The starting design is an 82-residue minibinder that rests its first and fourth helices against a DUF1905 domain-containing protein from Bacillota. All structures and outcomes here are computed, and no affinity has been measured.

Target sequence: MTDALAEHDLAFQTQPALNPKTYTFDAKIHESHVGKGGAYVIFPYDVRQEFDKGRVKVDATFDGEPYAGSIVNMGEKNADGSICYILGMLKSIRTKLNKTIDDTVHVTVQERQ

Starting design: PSEEEFYDLLRVLVFLARNFGYDEEEVAEAAAEALRRHGFDILRLTADELEEALRPVVGDDEDAIYSAIFFFEQIRQELQQQ

Predicted structure:
């Protein structure tokens, strides 16, 4: 009985209201700790404060190239002591942009479902 | 290639365990056990299965779980693009 209600609740789950704000910033491309080909940029805003959660699914652009990804807390701090939030950047995107680690990229971010 | 990605996942999970203050060996063992059930094929392990495997070690620490899932998915995405 409760299992059937839980299944129904999942089927009728409404999507939470998204943060409509678009975030725009320039960022350096960092090498990911996974190594081979992984990269990220630092998201320079307090994700908990901006979104009231610790992981945010986003539609991003890197120099206008679209990417659907997520922003997470890496467990490290920025130089100013704030939580370091990161957004992944695929090797395929870096290749399209002819950019590499330590280059700067223009980033836009908007929350997605 | 799948063996290399398995070690990449373990390496990043050990790094995250250190960052978040969890026992590195327990985290590595939990992830390895979950992957063993799939023949160490990282593409067969789901994010939900990884989360379930890590929960006994990290509990309800959402930041640690979501960071682990983030890097897990990054490894999978890079592998699938090769």
């Amino acid at each position: 009985m409760t299992d059937a209600l839980a299944e129904h609740d999942l089927a009728f789950q409404t999507q939470p209201a998204l943060n409509p704000k678009t975030y725009t910033f320039d960022a350096k491309i960092h090498e990911s700790h996974v190594g081979k080909g992984g990269a990220y940029v630092i998201f320079p805003y307090d994700v908990r404060q901006e979104f009231d959660k610790g992981r945010v699914k986003v539609d991003a652009t890197f120099d206008g190239e679209p990417y659907a990804g997520s922003i997470v807390n890496m467990g490290e701090k920025n130089a100013d002591g704030s939580i370091c939030y990161i957004l992944g950047m695929l090797k395929s995107i870096r290749t399209k942009l002819n950019k590499t680690i330590d280059d700067t990229v223009h980033v836009t971010v908007q929350e997605r479902q | 290639p799948s063996e290399e990605e398995f070690y990449d996942l373990l390496r990043v999970l050990v790094f995250l365990a250190r960052n978040f203050g969890y026992d590195e060996e327990e985290v590595a063992e939990a992830a390895a056990e979950a992957l063993r059930r799939h023949g160490f094929d990282i593409l067969r392990l789901t994010a939900d299965e990884l989360e379930e495997a890590l929960r006994p070690v990290v509990g309800d620490d959402e930041d640690a779980i979501y960071s682990a899932i983030f890097f897990f998915e990054q490894i999978r995405q890079e592998l699938q693009q090769q």

The binder's helix 4 lies across the target's strands, with F70 and F71 reaching hydrophobic side chains and D63 forming a salt bridge with target R48. From helix 1, V12, F15, N19 and F20 meet the target loops around V34 and M74. This design is the current lead until a variant improves on it.

The first variant is F70Y/Q74L, both in helix 4. Binder F70 sits against target V72, I86 and G88, while Q74 hydrogen-bonds to target S32 and the backbone of A39. By the model, the variant is less likely to bind. It has no reliable pose, so a poorly accommodated hydroxyl or lost hydrogen bonds are only possible explanations.

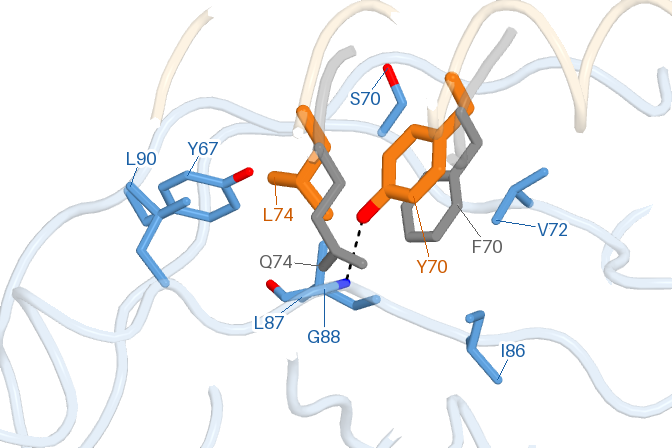
F70Y/Q74L near target V72, I86, G88 and L90, with old side chains gray, new ones orange and target residues blue. In every panel, a dashed line is a polar contact in that particular model; the description keeps to bonds found in a majority of the models.

F70V/E78R shrinks the same ring and reverses the charge of E78, which hydrogen-bonds to the backbone of target K91. Binding is predicted to be less likely. The placement is again uncertain, though an arginine near that lysine could be unfavorable.

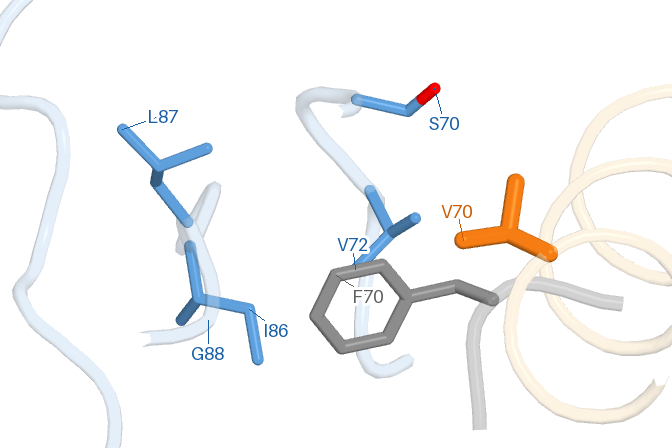
F70V beside target V72, I86 and G88.

In F15Y/S67A, the binder's F15 lies against target H33 and E76, and its S67 hydrogen-bonds to the backbone of target N73. The model finds this variant more likely to bind, and it becomes the current lead. Y15 keeps the ring contacts and adds hydrogen bonds to both partners, while A67 only grazes target V72, N73 and M74. The new hydroxyl plausibly contributes, although the replacements are not tested separately.

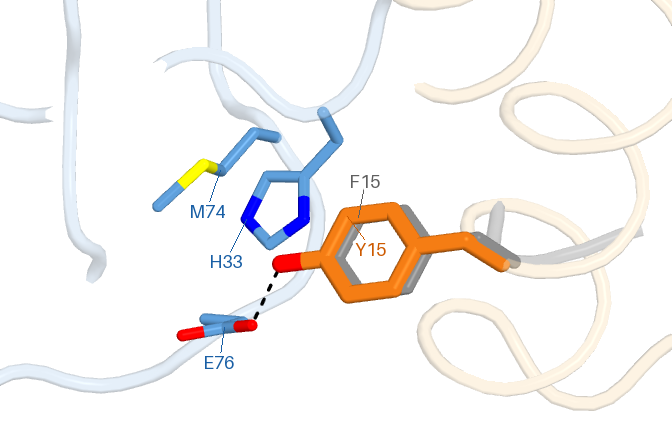
F15Y with target H33, M74 and E76.

Y15E/A67I revisits both positions, replacing the ring held by target H33 and E76 and the alanine beside target N73. This pair is less likely to bind, by the model. E15 scarcely reaches H33, I67 makes only glancing contacts, and binder N19 loses its hold on target M74 and G75. Glutamate probably suits the site poorly, lacking a ring and sharing the charge of E76.

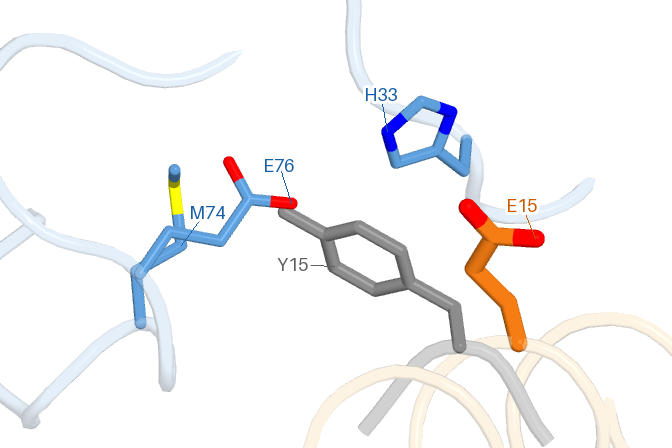
Y15E with target H33, M74 and E76.

V12A/I69L trims a helix 1 valine that touches target H33 and V34, and changes a helix 4 residue with no lasting target contact. Predicted binding becomes more likely, making this the current lead. A12 still meets V34, and L69 stays off the target. Binder Y15 now reaches target M74, Y66 reaches G54 and Q77 hydrogen-bonds to Y67, although F71 leaves I86. The helices may be settling into a better fit.

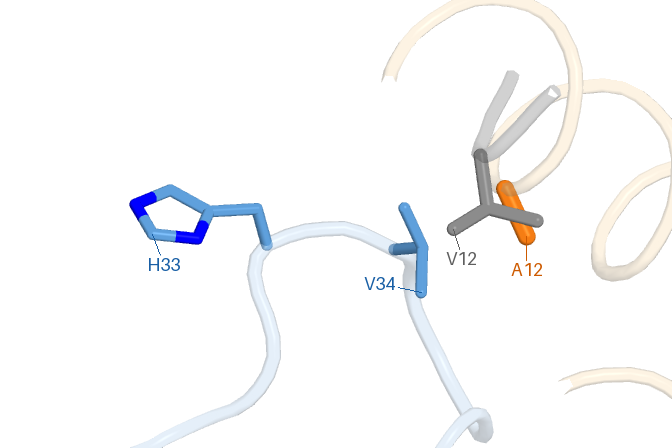
V12A next to target H33 and V34.

F70M/Q74G replaces the ring lying on target V72, I86, L87 and G88, along with the glutamine bonded to the backbone of target A39. The model rates it far less likely to bind and cannot place it with confidence. Glycine tends to destabilize helices, which may compound the exchange of a rigid ring for a flexible chain.

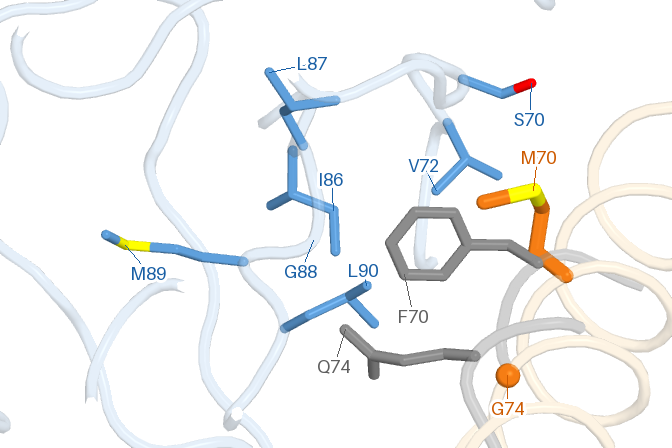
F70M/Q74G near target V72, I86, G88 and L90.

In L16F/F71Q, the binder's L16 starts out brushing target M74, and F71 rests on target V34. The predicted chance of binding falls sharply. F16 finds no stable partner and Q71 hardly reaches V34. A polar amide is probably a poor substitute for a ring on this hydrophobic patch, though the bulkier F16 could also disturb the binder.

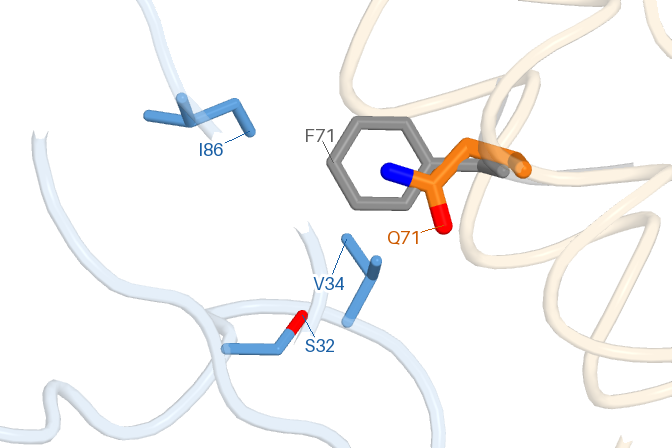
F71Q near target S32, V34 and I86.

Q77L/E78Y alters neighbors late in helix 4. Both touch target L90; Q77 also hydrogen-bonds to target Y67, and E78 lies along K91 and bonds to its backbone. The result is far less likely to bind, by the model. L77 retains only L90, and Y78 merely skims target K36. The lost hydrogen bonds, and the lost acid beside a lysine, probably matter.

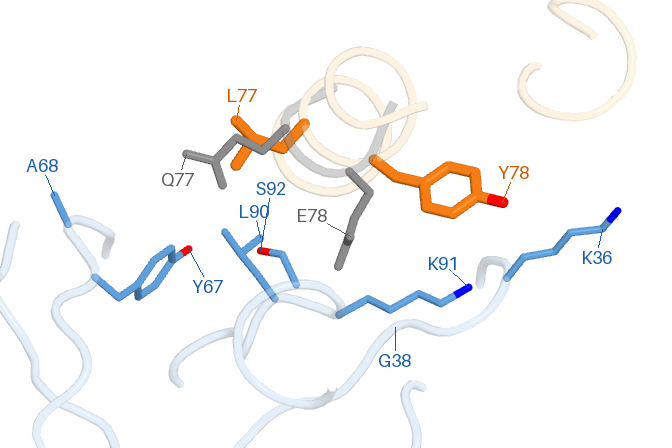
Q77L/E78Y among target K36, Y67, L90 and K91.

F70Y/Q82I adds a hydroxyl to the ring over target V72 and I86 and changes the binder's terminal residue, which has no regular partner. Binding is less likely in the prediction. Y70 touches target S70 and V72 and hydrogen-bonds to the backbone of G88, but leaves I86 and L87. Since I82 stays off the target, tyrosine is the likelier cause, its new bond apparently not repaying the altered packing.

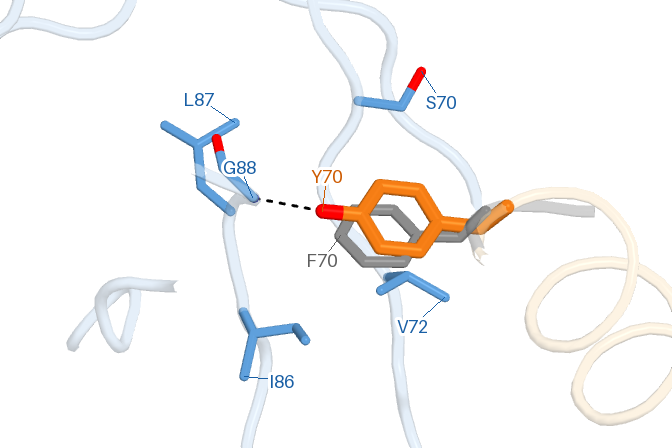
F70Y with target S70, V72, I86 and G88.

Y15H/Y66Q replaces tyrosines on both helices: Y15 contacts target H33, M74 and E76, and Y66 lies against target G54 and R55. The model judges this variant much less likely to bind. H15 keeps only a hydrogen bond to E76, while Q66 bonds to R55 but loses G54. Hydrogen bonds alone seem not to make up for the broad surfaces of the rings.

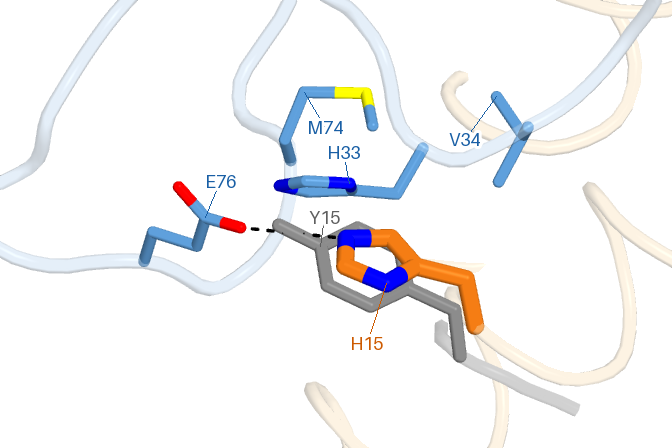
Y15H near target H33, M74 and E76.

E5D/Q74I shortens a helix 1 acid that makes no consistent contact and replaces the glutamine bonded to the backbone of target A39. This variant is more likely to bind, by the model, and takes over as the current lead. D5 remains unengaged, I74 lightly touches target Y67, G88 and L90, and binder F70 gains target S70. These largely nonpolar surroundings may suit isoleucine, but such light contacts explain little, and the similar leucine fared worse when paired with F70Y.

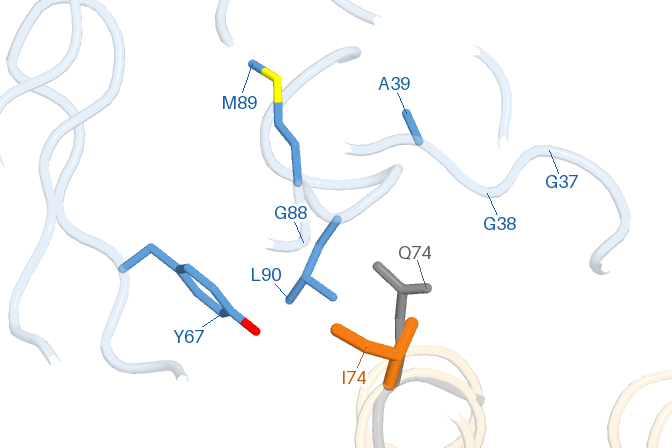
Q74I near target A39, Y67, G88 and L90.

E4R/Y15H reverses the charge of a helix 1 residue just within reach of target K36, and replaces the tyrosine touching target H33, V34 and E76. Binding becomes far less likely, according to the model. R4 puts a positive charge near K36, and H15 retains only V34. Repulsion may contribute, but histidine's poor showing with different partners suggests that it is too short to do tyrosine's work.

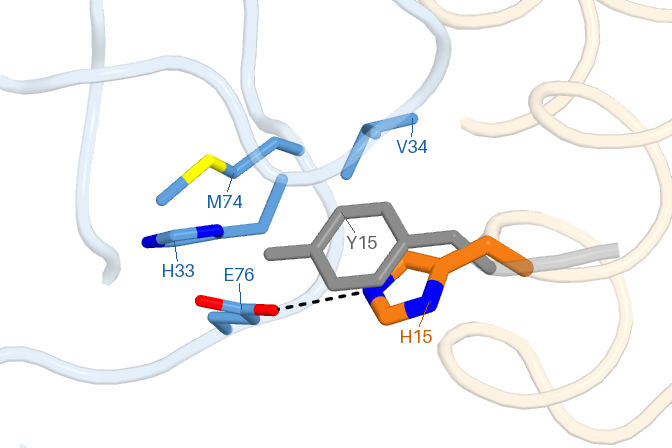
Y15H with target H33, V34 and E76.

In D8Y/Q77I, the binder's D8 in helix 1 touches target G35, while Q77 lies against target Y67 and L90 and hydrogen-bonds to the former. The model makes this one less likely to bind. Y8 meets target K36, and I77 holds only L90. As with leucine, a nonpolar residue at 77 gives up Y67, which may outweigh the contacts gained elsewhere.

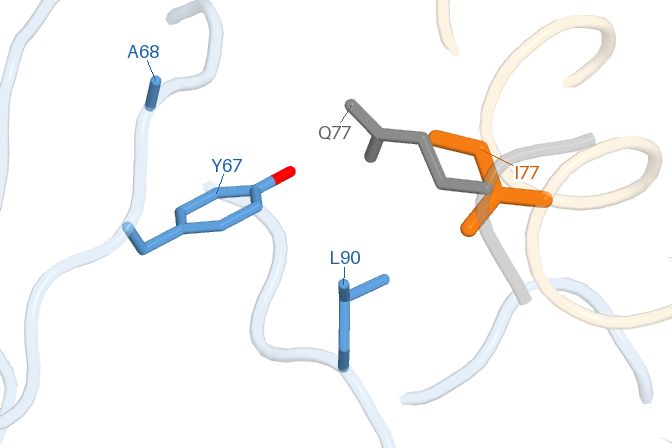
Q77I beside target Y67, A68 and L90.

F70A/Q77R removes the ring covering target S70, V72 and I86 and lengthens the side chain bonded to target Y67. It too is predicted to be less likely to bind. A70 touches only V72. R77 keeps contact with Y67 and L90, but hydrogen-bonds to the backbone of target A68 instead. Alanine may give up packing without offering anything in return, though arginine's share is unknown.

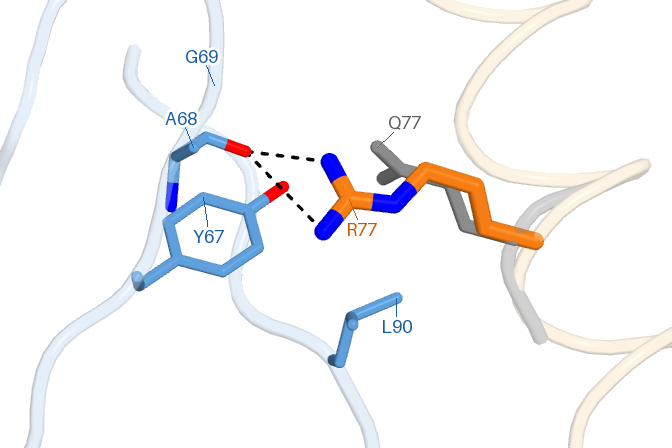
Q77R with target Y67, A68 and L90.

E62R/F70H reverses a helix 4 charge that has no steady partner and puts a polar ring over target S70, V72 and I86. The modelled likelihood of binding drops steeply. R62 stays unengaged, H70 keeps only V72, and binder Y66 loses target G54. Histidine seems to sacrifice hydrophobic contact without finding a hydrogen bond, and the charge reversal may act indirectly.

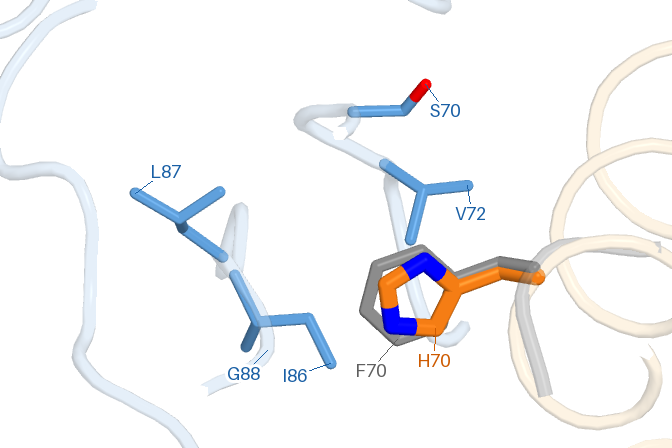
F70H beside target S70, V72 and I86.

F70T/Q81A puts a small polar residue in place of that same phenylalanine and removes the hydrogen bond from binder Q81 to target S92. By the model, it is more likely to bind, and it becomes the current lead. T70 keeps V72 and hydrogen-bonds to target R55, while A81 only grazes S92. Binder F71 regains target I86, and E73 bonds to target S70. Threonine may repay the lost ring with a well-placed hydroxyl, which valine and alanine lack, although A81 could share the credit.

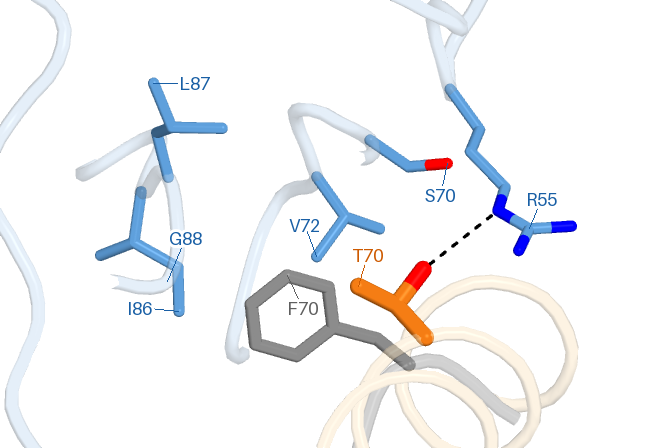
F70T among target R55, S70, V72 and I86.

A12E/A67L enlarges the binder's alanine on target V34 and the one just touching target V72, N73 and M74. This variant is far less likely to bind in the model. The binder adopts a different pose, with E12 forming a salt bridge to target R55 and L67 meeting L90. The original arrangement probably cannot accommodate the added bulk or charge.

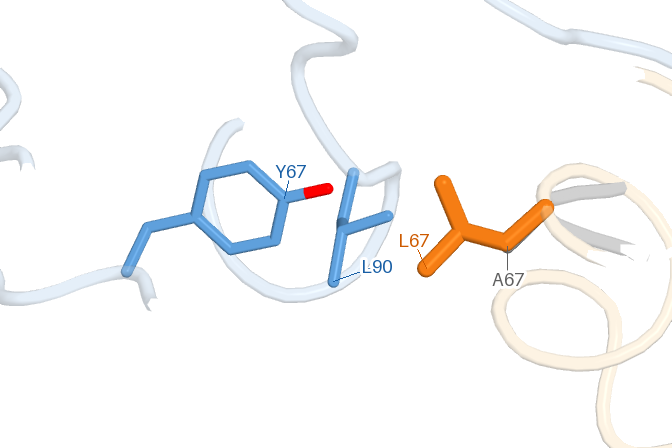
A67L near target Y67 and L90, with the old binder laid onto the new pose.

T70Y/E78T replaces the threonine that touches target V72 and bonds to R55, and the glutamate lying along target L90 and K91. The model sees binding as much less likely. Y70 keeps V72 but loses R55, and T78 scarcely reaches target K36. Binder E73 also loses its salt bridge to R55 and its bond to S70. Tyrosine may crowd this polar network, while threonine appears too short to replace E78.

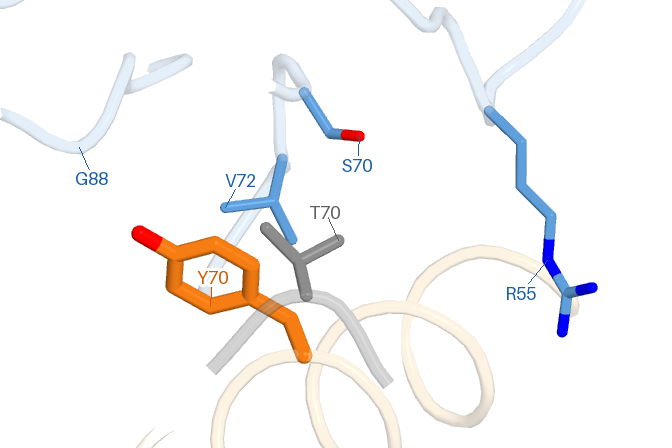
T70Y with target R55, S70 and V72.

The best design overall carries E5D/V12A/F15Y/S67A/I69L/F70T/Q74I/Q81A. It has a confidently predicted interface and, by the model, is far more likely to bind than the start.

Final design: PSEEDFYDLLRALVYLARNFGYDEEEVAEAAAEALRRHGFDILRLTADELEEALRPVVGDDEDAIYAALTFFEIIRQELQAQ

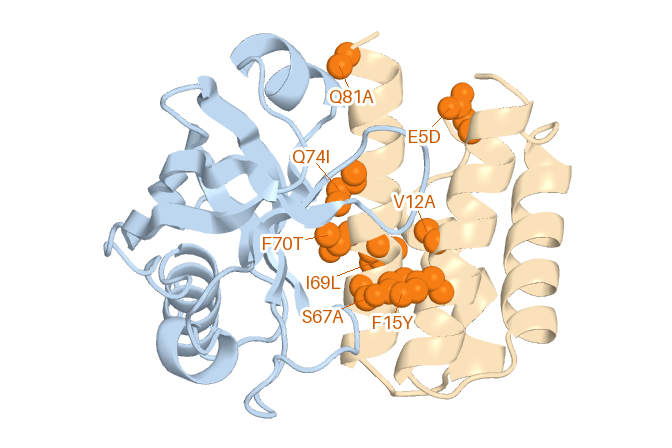
The final complex, with the target pale blue, the binder pale orange and side chains that differ from the start as orange spheres.

The predictions favor a binder with a hydrophobic center and polar anchors around it. On helix 1, that means a small residue at 12 against target V34 and a tyrosine at 15 bonded to H33 and E76, with L16, N19 and F20 gripping the loop around target M74. On helix 4, they favor phenylalanine at 71 over target V34, M74 and I86, alanine at 67 and isoleucine at 74. Position 70 does best with threonine, which links target V72 and R55, while phenylalanine is workable. Binder Y66 and E73 also engage R55, D63 pairs with target R48, and Q77 and E78 hold target Y67, L90 and K91.

The replacements to avoid are histidine or glutamate at 15, bulk at 67, tyrosine or histidine at 70, glutamine at 71, glycine at 74, purely nonpolar residues at 77 and loss of the glutamate at 78. Every variant combines two replacements, so these preferences are inferences, firmest where a pattern recurs with different partners.